# Redesigning a minibinder, swap by swap

The target is a 4'-phosphopantetheinyl transferase domain-containing protein from Prevotella.

Target sequence: MRSSINYPAKDVVLGVLEIAIGREAEKQGEIELLRQMLGYDVVLIHNKDGKPFIKGYNISISHTKGFVAILLSRHLQVGIDIEYHSDRIQKIAQRFLRSDEKYTLTSDLLTVWCAKEAVYKLFSEQHLTYQEMKVDVMNRQLLNLKTNVIIDFVLSVYSKYIMVTCWRNNKKRV

Starting binder sequence: MSVKEKIIKMIEEMDEDEIELVTKHERLAGLTPKEVKDEYGNNIYDYIKIKSFDTKEELIKKFEEAFEKAKKKNENGEYVYQ

Here is the predicted structure of the unmutated complex.
Amino acid sequence: MRSSINYPAKDVVLGVLEIAIGREAEKQGEIELLRQMLGYDVVLIHNKDGKPFIKGYNISISHTKGFVAILLSRHLQVGIDIEYHSDRIQKIAQRFLRSDEKYTLTSDLLTVWCAKEAVYKLFSEQHLTYQEMKVDVMNRQLLNLKTNVIIDFVLSVYSKYIMVTCWRNNKKRV
Amino acid sequence: MSVKEKIIKMIEEMDEDEIELVTKHERLAGLTPKEVKDEYGNNIYDYIKIKSFDTKEELIKKFEEAFEKAKKKNENGEYVYQ
């Protein structure tokens, strides 16, 4: 199985693993990727909202066709989402776009969707709705309308999928 | 049309790509009404656990079962809403 491990910022570790299609392959892929990232086997548990936890790390996990991605930090809150390239996002655009989000291209819609999913995980305790998040694709920023906090996100575009990653220090209040 | 019939029709009209996107994140919030309340005021989302790879048929069944569970709870207790 093909994998990569990268360090996009201080105290942030990004892993991506190529996997077979299916629920069991996703489950086994998470375990295998974590073992490669950490150098030891770890118990992955989930809270009542489905958020993953491991000892000693903040974690975010995302899957798309043939891939699992994990973002880890010892101290920062993290959020990640990956999505394969497809026009199917057009079918649900009106469900996740705000009226003031004027995006029509598949690449922009995937970015908006991916950013909203990543930031939802970043602030999982807030239970953000799609309409409570406003995405600026050009500037790679998301405005959390519940708290008025602006989150910078990183967009990475690959041949088979796009990826959005984000992280922040949880100590700041605004 | 009842609240149950409305939500089931909405899901029935989704194609497999839409179902996959909805179930991937194990929630329907933002893609369906924020709350789905029965005639007794129960939020039907409290009775459902959506999972990755749930099919359209499984999702419909989960909603059908959720409405039934909420109805049975009401038969055993006081109906309260505002």

Every structure and every change in binding described here is a computed prediction, with no measurement behind it.

## Candidate 1

Q: The A29P variant is a better binder than the starting design. Agree or disagree?

A: Agree, it is predicted to bind better and becomes the incumbent, the design on which further swaps are made. The binder's loop alanine only grazes target Y130, and proline has no lasting partner. Elsewhere, binder H25 gains a hydrogen bond to target E83, while binder E18 loses touch with target I92. Proline may help indirectly by stiffening the loop.

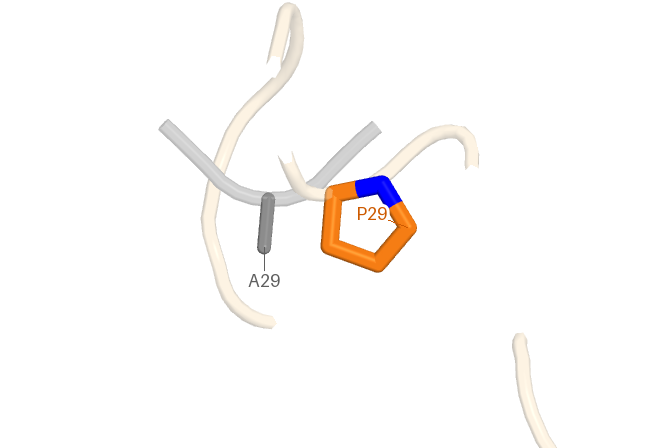
A29P, with the old side chain gray and the new one orange; target residues, blue in close-ups, are too distant to appear. These views use one predicted model apiece and draw its polar contacts as dashes; the text goes by what most predictions agree on, which may be fewer bonds.

## Candidate 2

Q: Is there any binding benefit from L21F/H25D/F53G?

A: None, the combination is a predicted liability and is dropped. In the incumbent's second helix, L21 rests against target R88, I92 and W113, and binder H25 hydrogen-bonds to target E83 and E117. Binder loop residue F53 covers target I21, G22, R23 and E26. The variant cannot be placed reliably. Aspartate might repel the target's glutamates, but no single swap can be blamed.

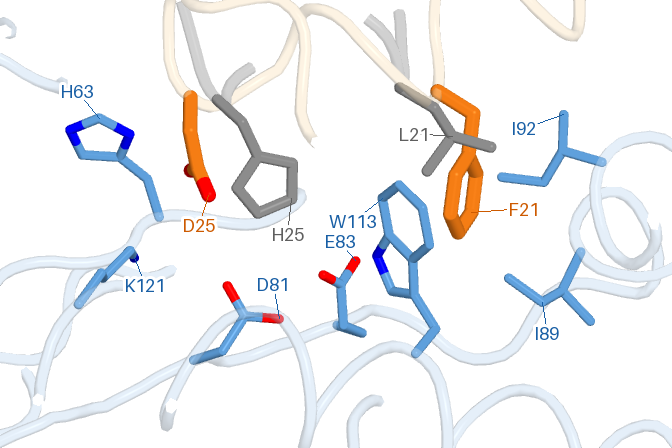
L21F and H25D, with target residues including D81, E83, I92 and W113.

## Candidate 3

Q: After L21Y/L31Y/F53Y, how well does this binder bind?

A: Probably less well than before, so the incumbent stays. Tyrosine adds a polar hydroxyl at binder positions 21 and 53, both packing sites, and replaces loop residue L31, which just brushes target R95 and Y130. No trustworthy complex emerges, and the swaps' effects cannot be separated.

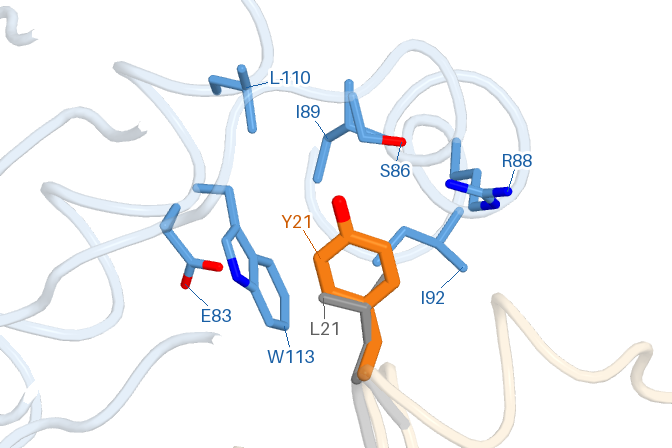
L21Y, with target residues including R88, I89, I92 and W113.

## Candidate 4

Q: Does the Y47F variant gain or lose affinity compared with the incumbent?

A: Neither; predicted affinity is about the same, and the swap is not kept. This binder loop position makes no persistent target contact with either ring, so the hydroxyl appears dispensable.

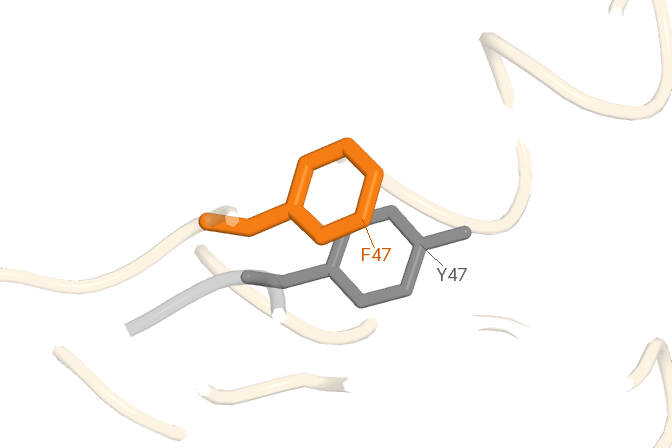
Y47F, with no target residue near enough to draw.

## Candidate 5

Q: What happens to binding in the L21F variant?

A: It likely falls sharply, and leucine stays. Changing only the binder helix residue that meets target R88, I92 and W113 leaves the binding arrangement uncertain. Phenylalanine is also hydrophobic, which suggests that size and shape matter here: a rigid ring may not fit where branched leucine does.

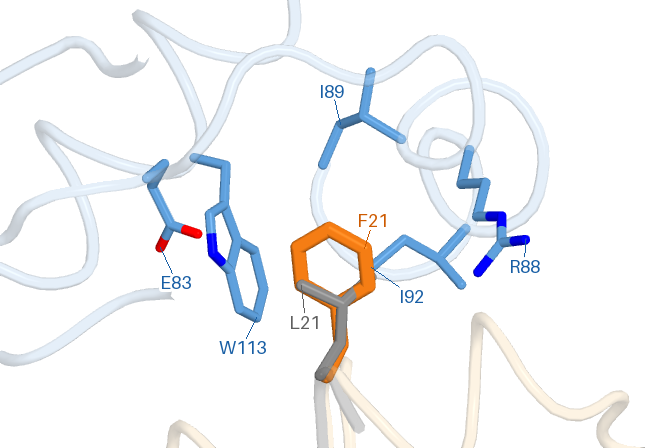
L21F beside target E83, R88, I89, I92 and W113.

## Candidate 6

Q: D54N makes a better binder than the incumbent. Agree or disagree?

A: Disagree; it is predicted to bind worse and is discarded. Binder loop residue D54 forms a salt bridge with target R23. Asparagine has a similar size but no charge, and the variant has no dependable placement. The missing charge is a plausible cause.

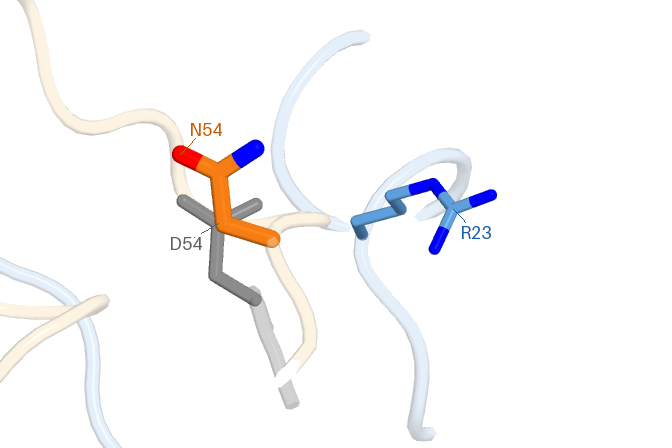
D54N beside target R23.

## Candidate 7

Q: Does F53H bring any binding benefit?

A: No benefit and no harm are predicted, so F53 remains. In this binder loop, histidine still lies against target G22 and R23, gives up target I21, and trades packing with target E26 for a hydrogen bond. The polar interaction may compensate for the smaller ring.

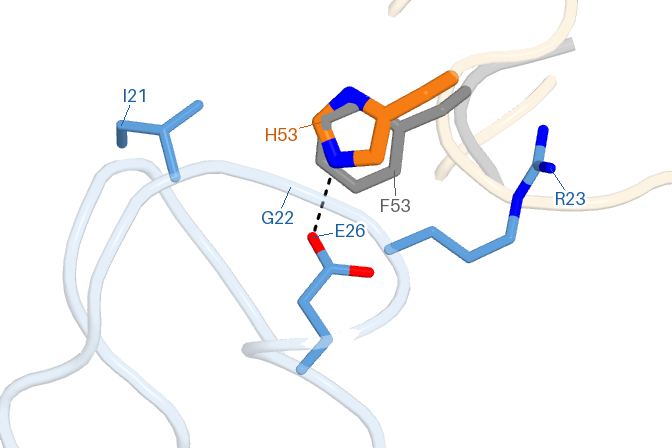
F53H with target I21, G22, R23 and E26.

## Candidate 8

Q: How well does the binder bind after D17E/E26G/K34N?

A: Probably better than before, and all three swaps carry forward. In the binder's second helix, E17 stays against target R88 and adds a backbone hydrogen bond with it, but lacks the salt bridge D17 makes to target K91. In the following loop, binder position 26 has no regular partner before or after, while N34 meets target H127, which lysine does not. Binder E18 also regains target I92, and binder T32 settles against target Y120. The broader contact may explain the gain, though no swap can be credited alone.

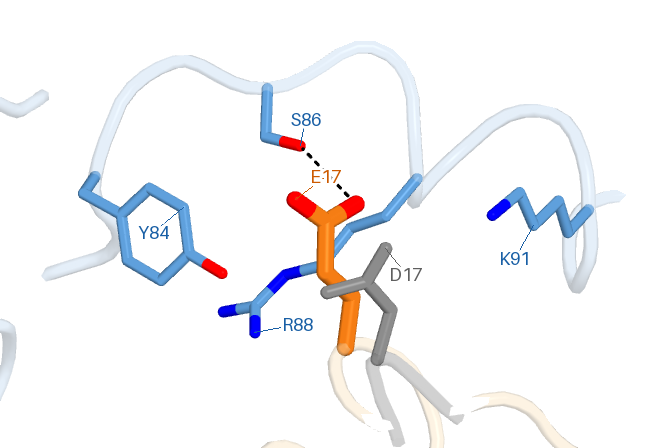
D17E with target Y84, S86, R88 and K91.

## Candidate 9

Q: Compared with the incumbent, does F53G gain or lose affinity?

A: It loses a great deal of predicted affinity and is rejected. The binder's phenylalanine spans target I21, G22, R23 and E26, whereas glycine scarcely reaches R23. Binder S52 also loses its hydrogen bond to target E26, and binder D54 its salt bridge to target R23. Since histidine is tolerated, a ring here seems to hold the surrounding loop in place.

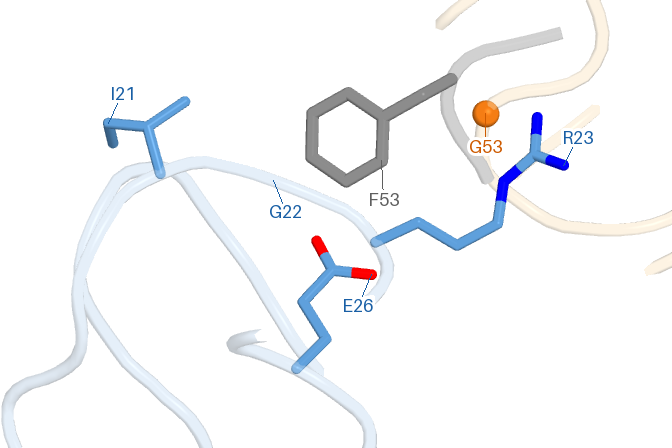
F53G with target I21, G22, R23 and E26.

## Candidate 10

Q: What does K24Y do to binding?

A: Binding likely goes down, so lysine stays. From the binder's second helix, K24 forms salt bridges with target D81 and E83 and hydrogen bonds to the backbone of target H63 and I82. Tyrosine merely leans on target H63 and T64, probably a poor exchange for a positive charge at an acidic site. The binder's like-charged D46 and D49 also come close together.

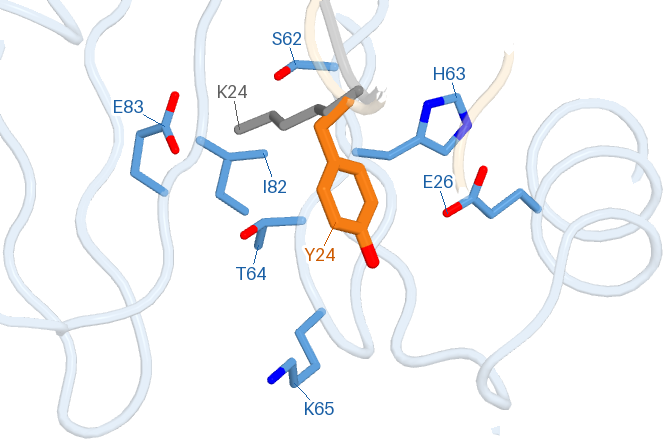
K24Y, with target residues including H63, T64, I82 and E83.

## Candidate 11

Q: The V3M variant binds better than the incumbent. Agree or disagree?

A: Agree, its computed binding is better, and it takes over as incumbent. Position 3, in the binder's first helix, has no sustained target contact with either side chain. Binder P29 picks up contact with target W113, but the contacts do not explain how methionine would cause this.

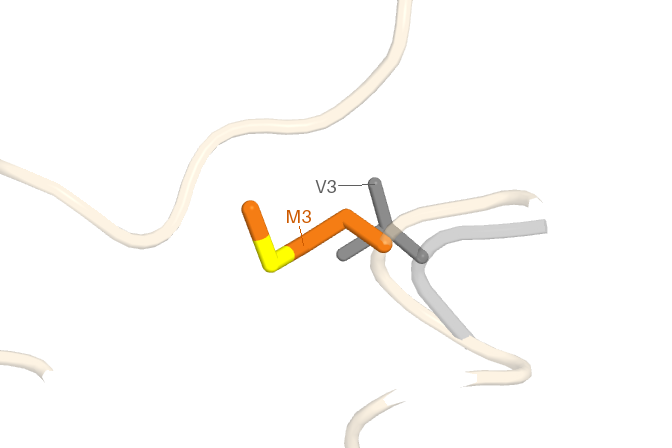
V3M, with no target residue within drawing distance.

## Candidate 12

Q: Any binding benefit from E18D?

A: None. It is a severe predicted liability and is set aside. E18, in the binder's second helix, lies along target K91 and I92. Aspartate keeps the charge but is one carbon shorter, and no reliable complex results, suggesting that reach matters here.

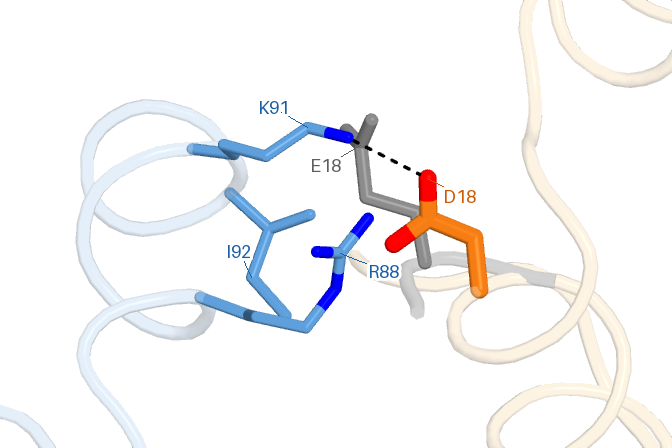
E18D beside target R88, K91 and I92.

## Candidate 13

Q: After L21W/G30L/S52Y, how well does the design bind?

A: Probably far less well, and the incumbent is unchanged. Binder helix residue L21 sits against target R88, I92 and W113. In the binder's loops, G30 skims target R95 and Y130, and S52 hydrogen-bonds with target R23 and E26. Every swap adds bulk, so crowding is possible, but the variant's placement is too uncertain to say where.

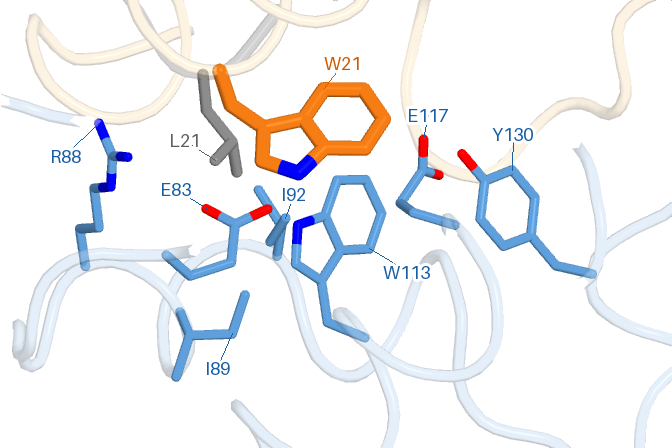
L21W, with the variant laid onto the earlier design's pose, near target residues including R88, I92 and W113.

## Candidate 14

Q: Does R27H gain or lose affinity relative to the incumbent?

A: It gains predicted affinity and becomes the incumbent. The binder's loop arginine forms a salt bridge with target E117 and touches target Y120. Histidine keeps the Y120 contact and hydrogen-bonds to target E117 and Y130, while binder K24 gains a salt bridge to target D81. A compact polar ring may suit this tyrosine-lined spot better than a long charged chain.

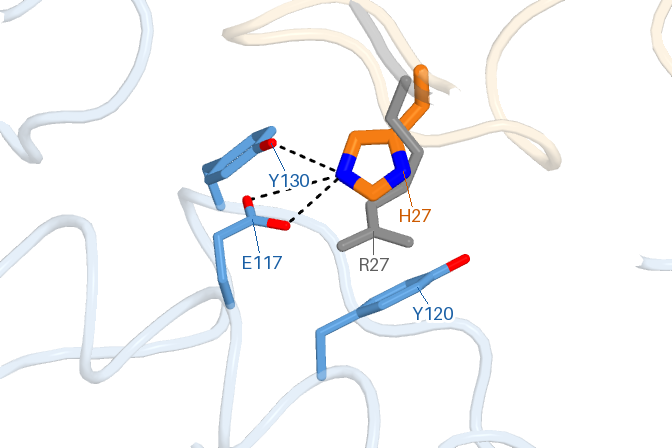
R27H with target E117, Y120 and Y130.

## Candidate 15

Q: What happens to binding with K24R?

A: It likely stays put, and lysine is retained. In the binder's second helix, arginine gives up lysine's bonds to target H63, D81, I82 and E83 for a salt bridge with target E26 and contact with T64. Binder H25 exchanges its hydrogen bond to target E117 for one to D81, and binder H27 loses contact with target Y120. The gains and losses appear to cancel.

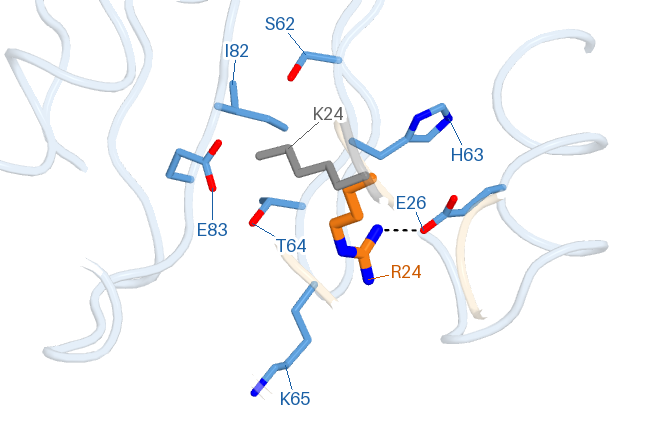
K24R, with target residues including E26, H63, T64 and E83.

## Candidate 16

Q: L31R yields a better binder than the incumbent. Agree or disagree?

A: Disagree; it is predicted to bind much worse and is not adopted. At this binder loop position, both leucine and arginine make only glancing contact with target Y130, so the contacts leave the drop unexplained. Leucine might support the loop's own shape.

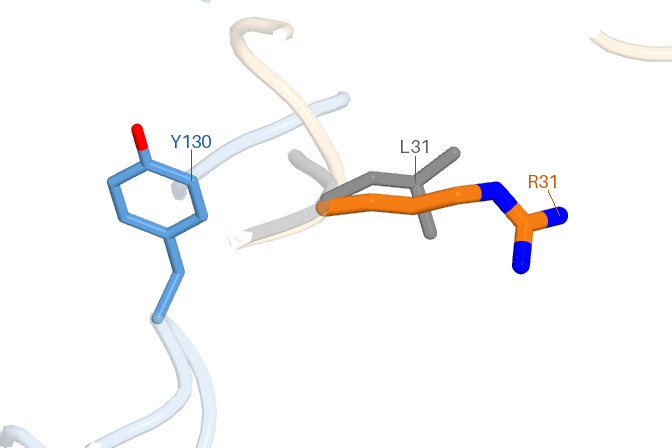
L31R beside target Y130.

## Candidate 17

Q: Does binding benefit from L21E?

A: No, it is a major predicted liability, and leucine stays. Glutamate puts a charge where the binder's helix meets target R88, I92 and W113, and the variant finds no well-defined placement. Burying an acid beside isoleucine and tryptophan probably costs more than the nearby arginine could repay.

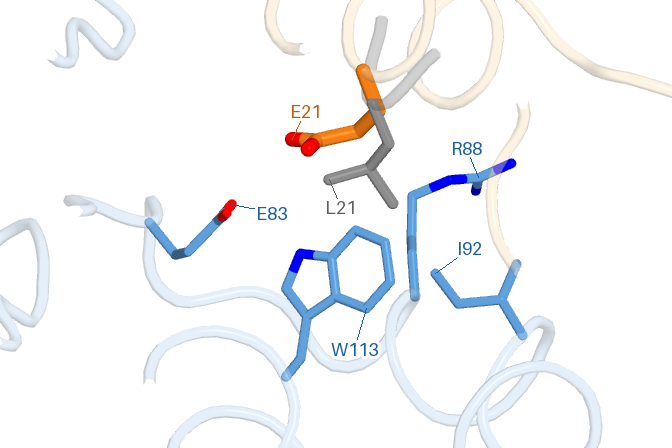
L21E with target E83, R88, I92 and W113.

## Candidate 18

Q: How well does this binder bind after P29L?

A: Probably much less well, so proline is kept. In the incumbent, this loop proline nestles against target I92, R95 and W113. Leucine instead meets target Y120, T129 and Y130, and the binder shifts. Binder E17, K24 and H27 lose their bonds to target R88, D81 and Y130, respectively. New contacts from binder M14 to target R95 and binder H25 to target D81 apparently cannot compensate. Proline, favored over both alanine and leucine, may fix the loop's geometry.

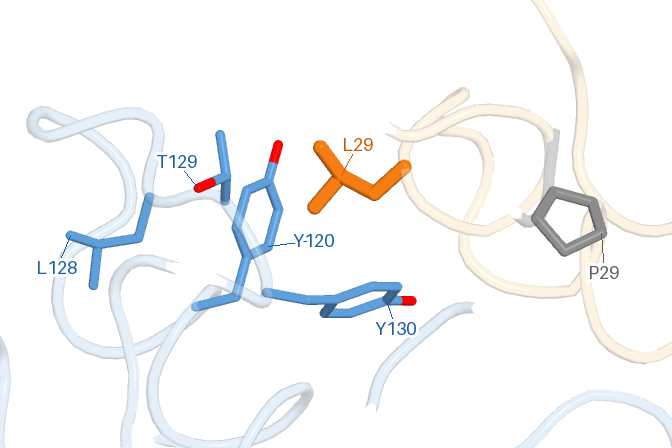
P29L, with the old binder laid onto the new pose, beside target Y120, L128, T129 and Y130.

## The final design

The best design overall is candidate 14, which carries V3M/D17E/E26G/R27H/A29P/K34N. It is predicted to bind far better than the start, and its interface is modelled with confidence.

Final binder sequence: MSMKEKIIKMIEEMDEEEIELVTKHGHLPGLTPNEVKDEYGNNIYDYIKIKSFDTKEELIKKFEEAFEKAKKKNENGEYVYQ

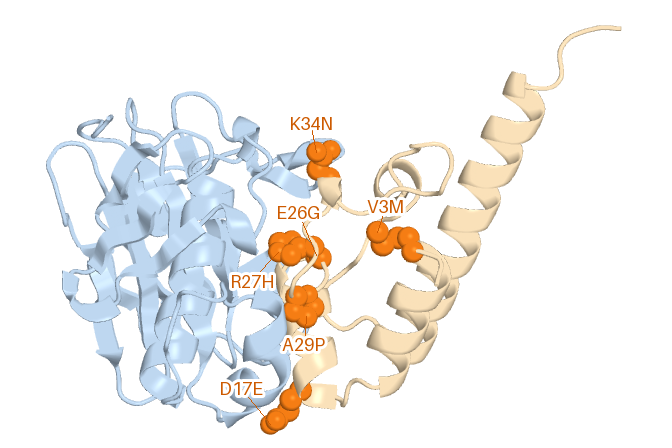
The whole final complex, with the target pale blue, the binder pale orange and side chains that differ from the start as orange spheres.

## What this target wants from a binder

The predictions favor a second helix with leucine at binder position 21, against target R88, I92 and W113. Acidic binder residues D15, E17, E18 and E20 face target R88 and K91, with glutamate's length preferred at 18. The target's acidic D81, E83 and E117 are met by binder K24 and H25. Arginine at 24 does about as well through different partners.

In the next binder loop, the predictions favor histidine at 27 for target E117, Y120 and Y130, proline at 29 and leucine at 31. Farther along, they favor a ring at 53, phenylalanine or histidine, and a negative charge at 54 for target R23. Binder M3 helps for unclear reasons, and E17, G26 and N34 are supported only as a group.

For predicted binding, the binder changes to avoid are aromatic bulk or an acid at 21, a shorter side chain at 18, tyrosine at 24, leucine at 29, arginine at 31, and removal of the ring at 53 or the charge at 54.